Researcher: The target is Salmolysin, from Bacillota, or possibly one domain of it: MNDSFHYLSMANHMMVQKKLMEQLKDTGLTLGQPKVLDYLKDHDGASQKEIAAGCLIEAGSLTSILNRMEEKGLIERKMLNGNRRTFHIFMTESGKKNQKLVEETFEKIEETALNNISEEEQKVFMEIFHRIYRNLAEIK

The starting design is a minibinder of 79 residues: MTQEELKELEEAVVEQIKQYGEEADDNARFSRKFKKNMEKYSPGEQEEILQLFADDRKYIEDQLEMLADFYQEVKAALQ

In silico complex, binder last:
Amino acid sequence: MNDSFHYLSMANHMMVQKKLMEQLKDTGLTLGQPKVLDYLKDHDGASQKEIAAGCLIEAGSLTSILNRMEEKGLIERKMLNGNRRTFHIFMTESGKKNQKLVEETFEKIEETALNNISEEEQKVFMEIFHRIYRNLAEIK
Amino acid sequence: MTQEELKELEEAVVEQIKQYGEEADDNARFSRKFKKNMEKYSPGEQEEILQLFADDRKYIEDQLEMLADFYQEVKAALQ
């Protein structure tokens, strides 16, 4: 049903992704990479597990994303001596440059998506949206 | 949703399917590259890294299946 919560949640996610990638087309960034850069802005040196959780990316999917980002020179991986099974992820200078562009792009997309929605409506929507997230997170 | 909105959504879903297809190709390529250089790692590290590639492949397959199902929902709404 195209008016269901499930349908609209998926549809909005797909449209945000489409608009993001359209605006970042000249960067060469691909699926998932903008989210990783956005997270690393404040968590440089995070483990792969921390990035997966923070970006809401499935741990399995993140392996391919990080491999591609390393190949592009956006990140470096380091395996710490005391934790041989955990890679720690650091942005390169190129990664930091692209992170800034990503941040600006997310801001523009959000402005567009929330256009003609009053500040009061946005606050109510975000409260409800967070409540929905918490309800889903409590599914046992 | 309007027909135009549904068509744009259909395009977004198709594009994401293509992107996951590219991730599957990258998974295979990076797995082969790792296997060619496995001796640089301990046996435990080798097993863990191979499992990460396998988990990633399974995730990609699951996402493609979900997207195919959602694609059919969008197509039905376009009818």
């Amino acid at each position: 049903m195209n008016d269901s919560f499930h349908y609209l949640s998926m549809a909005n996610h797909m449209m945000v992704q489409k608009k993001l990638m359209e605006q970042l087309k000249d960067t060469g960034l691909t699926l998932g990479q903008p989210k990783v850069l956005d997270y690393l802005k404040d968590h440089d040196g995070a483990s792969q597990k921390e990035i997966a959780a923070g970006c809401l990316i499935e741990a399995g999917s993140l392996t391919s994303i990080l491999n591609r980002m390393e190949e592009k020179g956006l990140i470096e991986r380091k395996m710490l001596n005391g934790n041989r099974r955990t890679f720690h992820i650091f942005m390169t200078e190129s990664g930091k440059k692209n992170q800034k562009l990503v941040e600006e792009t997310f801001e523009k997309i959000e402005e567009t998506a929330l256009n003609n929605i009053s500040e009061e409506e946005q606050k109510v929507f975000m409260e409800i949206f967070h409540r929905i997230y918490r309800n889903l997170a409590e599914i046992k | 949703m309007t027909q135009e909105e549904l068509k744009e959504l259909e395009e977004a879903v198709v594009e994401q399917i293509k992107q996951y297809g590219e991730e599957a190709d990258d998974n295979a390529r990076f797995s082969r590259k790792f296997k060619k250089n496995m001796e640089k790692y301990s046996p435990g590290e080798q097993e863990e890294i191979l499992q990460l590639f396998a988990d990633d492949r399974k995730y990609i397959e699951d996402q493609l299946e979900m997207l195919a199902d959602f694609y059919q929902e969008v197509k039905a709404a376009l009818q």

Where do they meet?

Modeller: Every structure and binding outcome here is predicted, and none is measured. The binder's first helix lays Leu9, Ala12 and Val13 against a target helix bearing Tyr7, Ala11 and Met14, while binder Glu8 and Glu11 pair with target lysines. Further along, binder Phe30 rests on target Asn67, Arg68 and Glu71. On the binder's second helix, Asp56 hydrogen bonds to target Ser61 and Ser64, and Phe70 covers target Tyr7 and Met10.

Researcher: The first trial changes binder Asn27 to Glu, Glu45 to Arg and Ala77 to Tyr. Is that an improvement?

Modeller: No, it's predicted to be on par. Tyr77, at the end of the second helix, reaches target Met1, Asn2 and Tyr7 and hydrogen bonds to the Asn2 backbone, but binder Met1 loses its own contact with Tyr7. The other two positions hardly engage the target before or after. The start remains the incumbent, our best design so far.

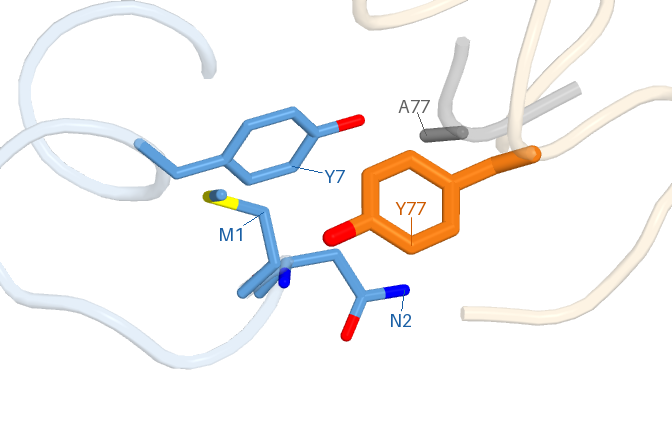
Ala77 to Tyr, with the old side chain gray, the new one orange, and target Met1, Asn2 and Tyr7 blue. Only one of the repeated predictions is pictured each time, with dashes for its possible hydrogen bonds; the description keeps to bonds found in a majority of the models.

Researcher: Could Glu23 to Tyr give the binder a tighter hold?

Modeller: No, the modelled hold stays similar. This first-helix glutamate only grazes the target, whereas tyrosine lies against target Leu31 and Ile65 and hydrogen bonds to the Leu31 backbone. The contacts don't explain why that brings no gain.

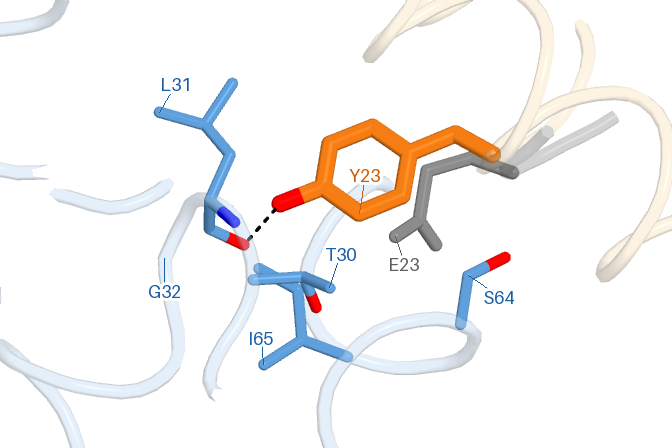
Glu23 to Tyr beside target Leu31, Ser64 and Ile65.

Researcher: With Gln19 to Tyr, Tyr20 to Val and Glu48 to Gln, does the binder retain less affinity?

Modeller: No, it's expected to retain about the same. Tyr19 keeps the contact with target Leu31 and adds target Met21, but the shorter Val20 scarcely reaches Leu31, and neutral Gln48 gives up a salt bridge to target Arg85. Gains and losses may cancel.

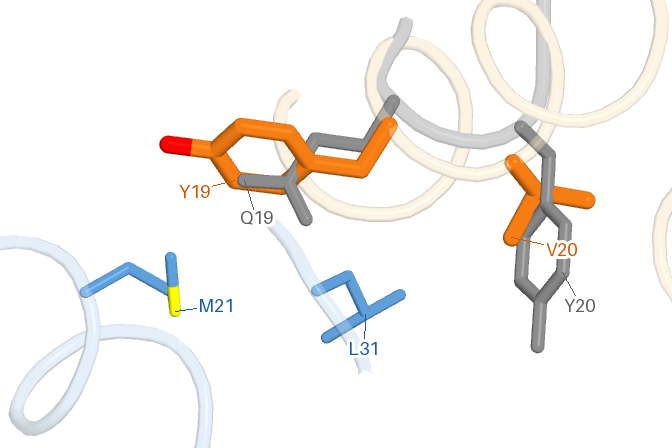
Gln19 to Tyr and Tyr20 to Val beside target Met21 and Leu31.

Researcher: How does a variant with Leu9 to Tyr, Phe30 to Lys and Asp56 to His fare?

Modeller: It fares worse in the prediction, which can't place it reliably on the target. The original residues engage separate patches, around target Ala11, Arg68 and Ser64 respectively. Disturbing any of them could be responsible.

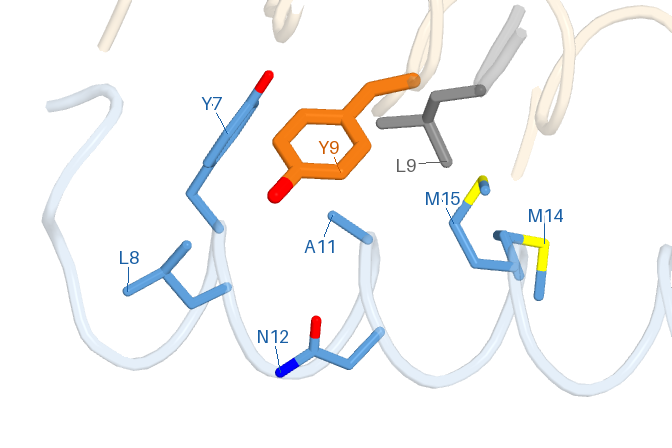
Leu9 to Tyr among target Tyr7, Ala11, Met14 and Met15.

Researcher: What's Glu8 to Trp likely to do to binding?

Modeller: Likely nothing, by the prediction. Tryptophan still touches target Met15 but forfeits the salt bridges to target Lys18 and Lys19. Perhaps those pairs contribute little, or the large ring compensates.

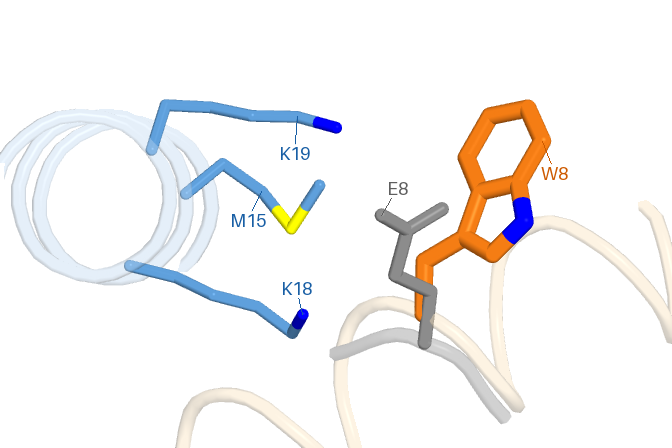
Glu8 to Trp near target Met15, Lys18 and Lys19.

Researcher: After Ala12 to Leu and Gln19 to Phe, how well does it bind?

Modeller: Probably less well, as computed, and its position on the target becomes uncertain. Binder Ala12 sits against target Met14 and Lys18, and Gln19 against target Leu31. Leucine may be too bulky for the alanine's space, but this trial doesn't separate the substitutions.

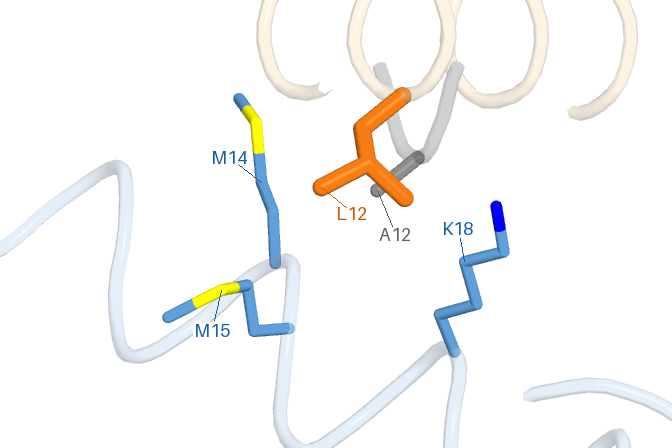
Ala12 to Leu beside target Met14, Met15 and Lys18.

Researcher: Is combining Tyr20 to Met, Asp56 to Thr and Phe70 to Gly an improvement over the incumbent?

Modeller: No, it's a predicted step backward, with no dependable bound arrangement. Glycine removes the ring that covers target Tyr7 and Met10, threonine may not reproduce the aspartate's hydrogen bonds, and methionine replaces a ring touching target Leu31. Their shares of the loss are unknown.

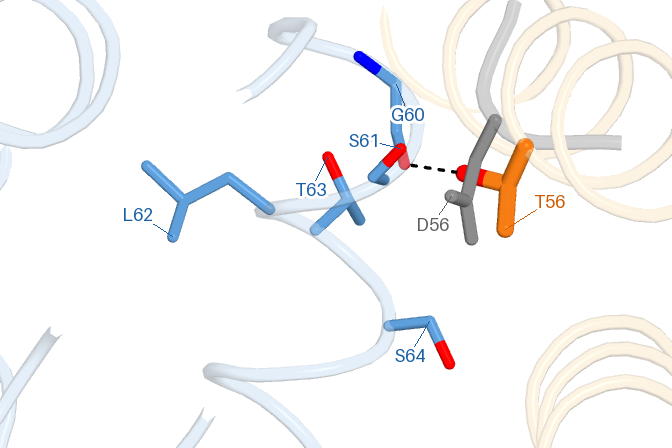
Asp56 to Thr beside target Gly60 through Ser64.

Researcher: Could Leu9 to Tyr with Phe53 to Leu tighten the hold?

Modeller: No, a looser hold is expected. In the incumbent, Leu9 nestles among target Tyr7, Ala11 and Met14, and Phe53 touches target Thr63. The variant's placement is too uncertain to say what replaces those contacts.

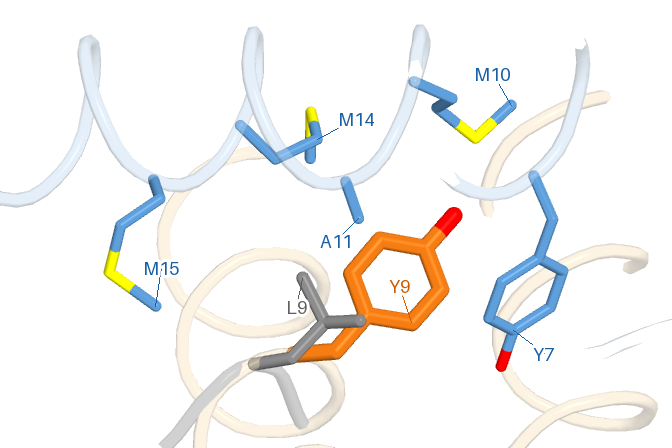
Leu9 to Tyr with target Tyr7, Met10, Ala11 and Met14.

Researcher: Does the binder retain less affinity with Leu9 to Met alone?

Modeller: Yes, it's predicted to retain less, again without a trustworthy placement. Methionine is hydrophobic too, so the patch around target Ala11 seems to prefer leucine's compact, branched shape. That would also fit both trials with tyrosine here.

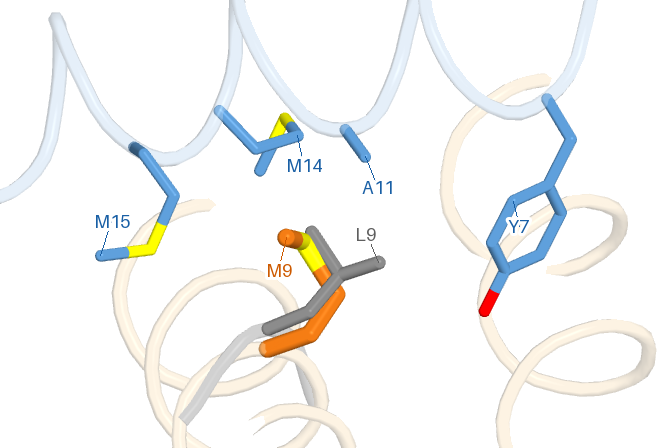
Leu9 to Met among target Tyr7, Ala11, Met14 and Met15.

Researcher: How do Gln16 to Met, Asp56 to Glu and Leu67 to Ile fare together?

Modeller: They fare better in the model, and all three enter the new incumbent. Where binder Gln16 touches target Met14, methionine also reaches target Gln17 and Leu31, plausibly burying more nonpolar surface. Glu56 keeps the hydrogen bonds to the side chain and backbone of target Ser64, though not the one to Ser61. Ile67, like leucine, rests on target Met14. No single substitution can take the credit.

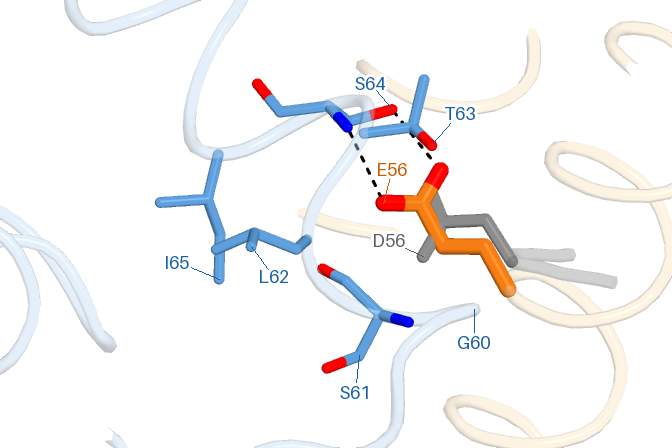
Asp56 to Glu beside target Gly60 through Ile65.

Researcher: What are Glu45 to Asp and Phe53 to Tyr likely to do to binding?

Modeller: Likely enhance it, as modelled, so both are carried forward. Binder Glu45 only brushes target Arg85, whereas aspartate forms a salt bridge with it. Tyr53, also on the second helix, keeps its ring on target Thr63 and adds a hydrogen bond to target Asn67. Either polar link could help.

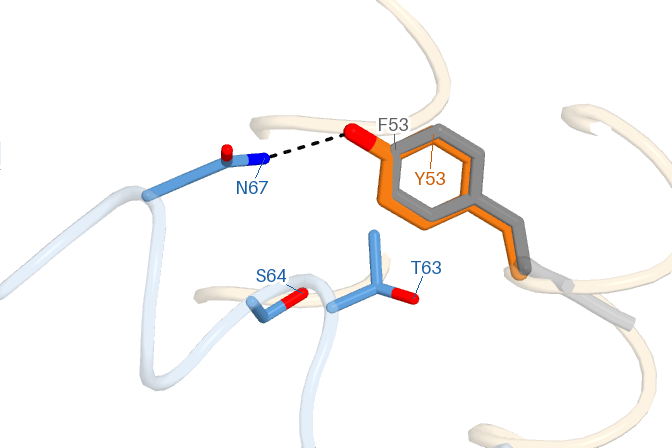
Phe53 to Tyr beside target Thr63, Ser64 and Asn67.

Researcher: After Arg29 to Asn, how well does it bind?

Modeller: Probably about as well, by the prediction, so the incumbent keeps Arg29. That arginine pairs with target Glu71 but sits near the positive target Arg68. Asparagine sheds both attraction and repulsion, and binder Lys33 takes over the salt bridge, which may explain the even result.

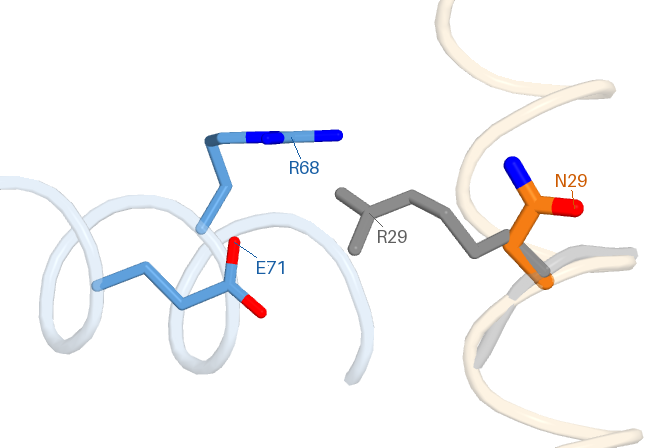
Arg29 to Asn near target Arg68 and Glu71.

Researcher: Is Tyr59 to His with Phe70 to Leu an improvement?

Modeller: No, it's a computed step backward. His59 keeps the contacts with target Glu58 and Ser61 and adds a hydrogen bond to Glu58. Leu70 still meets target Tyr7, Met10 and Met14 but misses Ala11, and binder Val13 parts from target Met14. Thinner coverage of this hydrophobic face may be the cause, though neither substitution is isolated.

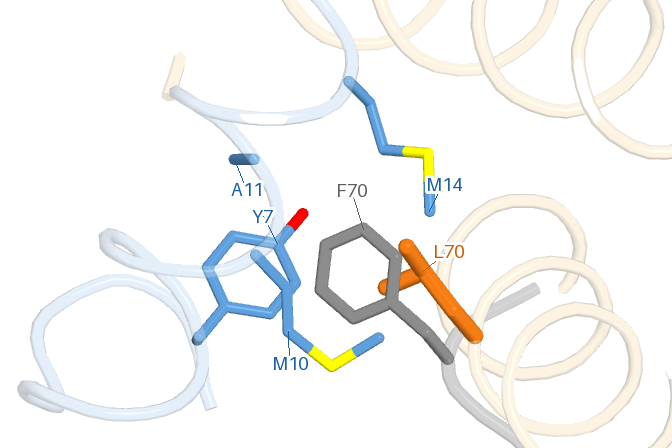
Phe70 to Leu against target Tyr7, Met10, Ala11 and Met14.

Researcher: Could Glu56 to Tyr and Glu73 to Thr give a tighter hold?

Modeller: No, the predicted hold is looser. In this incumbent, Glu56 hydrogen bonds to the target backbone at Gly60, Thr63 and Ser64, and to the Ser64 side chain. Tyrosine stays against the serines but makes none of those bonds. Binder position 73 touches target Tyr7 either way, so the missing carboxylate is the likelier cause.

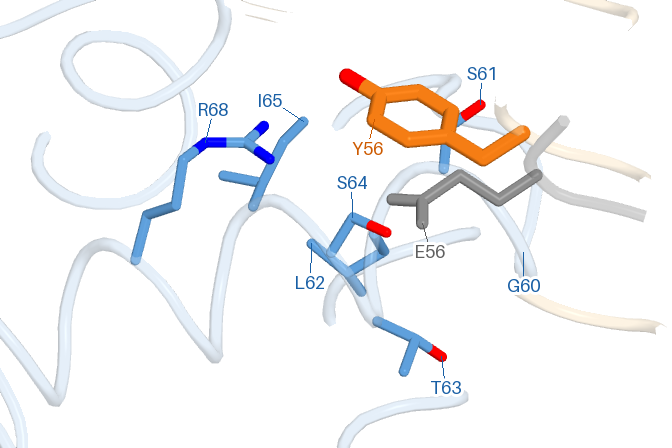
Glu56 to Tyr with target Gly60 through Ile65 and Arg68.

Researcher: Does the Glu23 to Leu variant retain less affinity than the incumbent?

Modeller: No, it's predicted to hold more, and it becomes the incumbent. The glutamate by now leans on target Leu31, while leucine instead settles against target Ser61, Ser64 and Ile65. Binder Tyr59 also gains a hydrogen bond to the backbone of target Ile57. A compact nonpolar side chain seems to suit this spot, since tyrosine brings no gain, albeit in the starting design.

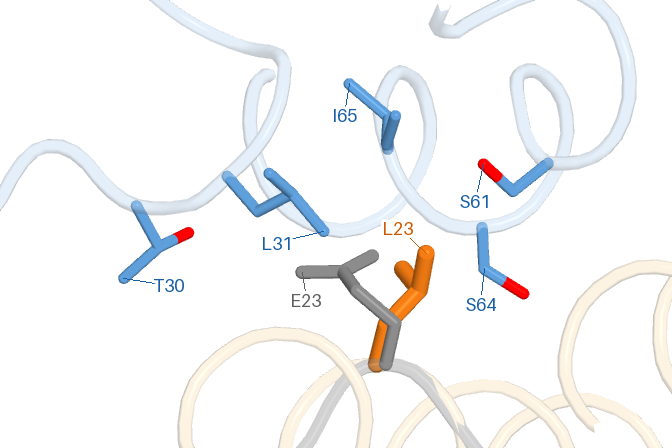
Glu23 to Leu among target Leu31, Ser61, Ser64 and Ile65.

Researcher: How does Val14 to Ile with Tyr53 to Phe fare?

Modeller: It fares worse, as modelled. Binder position 14 makes no lasting target contact in either form. Phe53 stays on target Thr63 but lacks the hydroxyl that bonds to Asn67. Binder Leu23 also slips off target Ser61 and Ile65, and binder Tyr59 loses its bond to the target backbone. This suggests the hydroxyl matters, though an indirect effect of Ile14 remains possible.

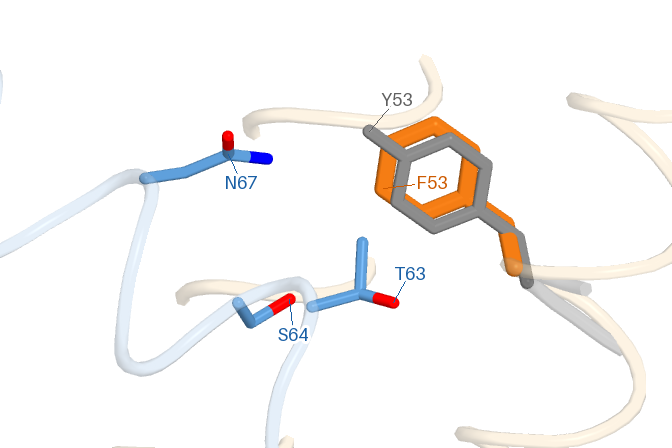
Tyr53 to Phe beside target Thr63, Ser64 and Asn67.

Researcher: What's Ala12 to Arg likely to do to binding?

Modeller: Likely diminish it, and the predicted loss is large. Alanine fits against target Met14 and Lys18, while arginine touches only the lysine. Binder Glu8 also loses target Met15 and its salt bridges to Lys18 and Lys19. Since Glu8 to Trp gives up those bridges at no evident cost, bulk and a positive charge beside Lys18 are the more plausible culprits.

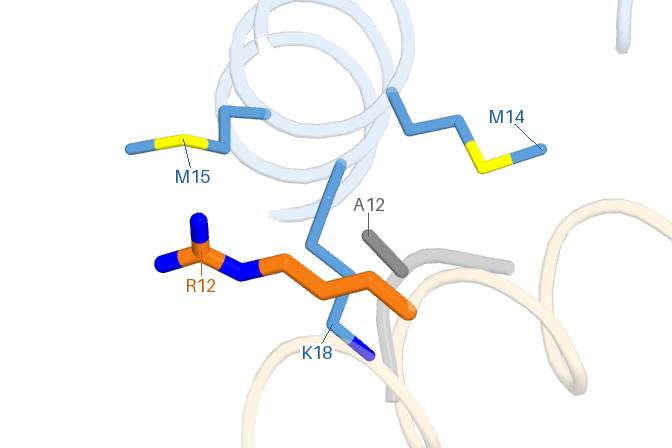
Ala12 to Arg beside target Met14, Met15 and Lys18.

Researcher: Which design is best overall?

Modeller: The one carrying Gln16 to Met, Glu23 to Leu, Glu45 to Asp, Phe53 to Tyr, Asp56 to Glu and Leu67 to Ile. It is predicted to bind far better than the start, with a confidently modelled interface. Its sequence is: MTQEELKELEEAVVEMIKQYGELADDNARFSRKFKKNMEKYSPGDQEEILQLYADERKYIEDQLEMIADFYQEVKAALQ

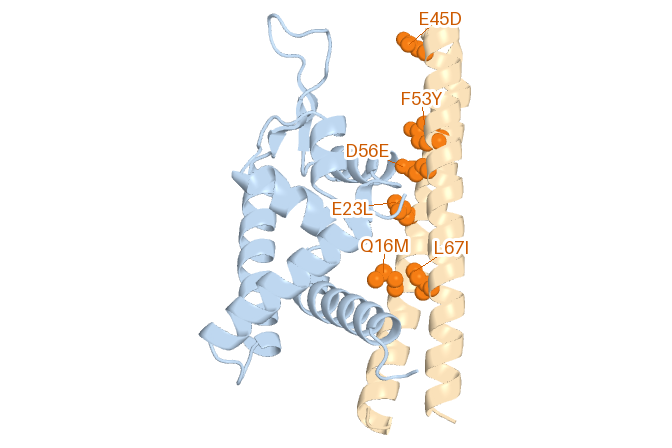
The final complex, with the target pale blue, the binder pale orange, and side chains that differ from the start as orange spheres.

Researcher: What does this target want from a binder?

Modeller: The predictions favor closely fitted hydrophobic cover for target Tyr7, Met10, Ala11 and Met14. On the binder, that means leucine at 9, a small alanine at 12 and probably an aromatic ring at 70, supported by Met16 and Ile67. Around target Ser61 to Arg68, they favor a mixed binder surface: leucine at 23, a carboxylate at 56 to accept hydrogen bonds, and tyrosine at 53 to reach target Asn67, with binder Phe30 alongside.

Individual salt bridges seem more negotiable. Those from binder positions 8 and 29 can be traded away, and the one from Asp45 is absent from the final model. The predictions argue against a bulky positive residue at 12, against even a mild swap to methionine at 9 and, less directly, against shrinking Phe70 or removing the hydrogen-bonding groups at 53 and 56.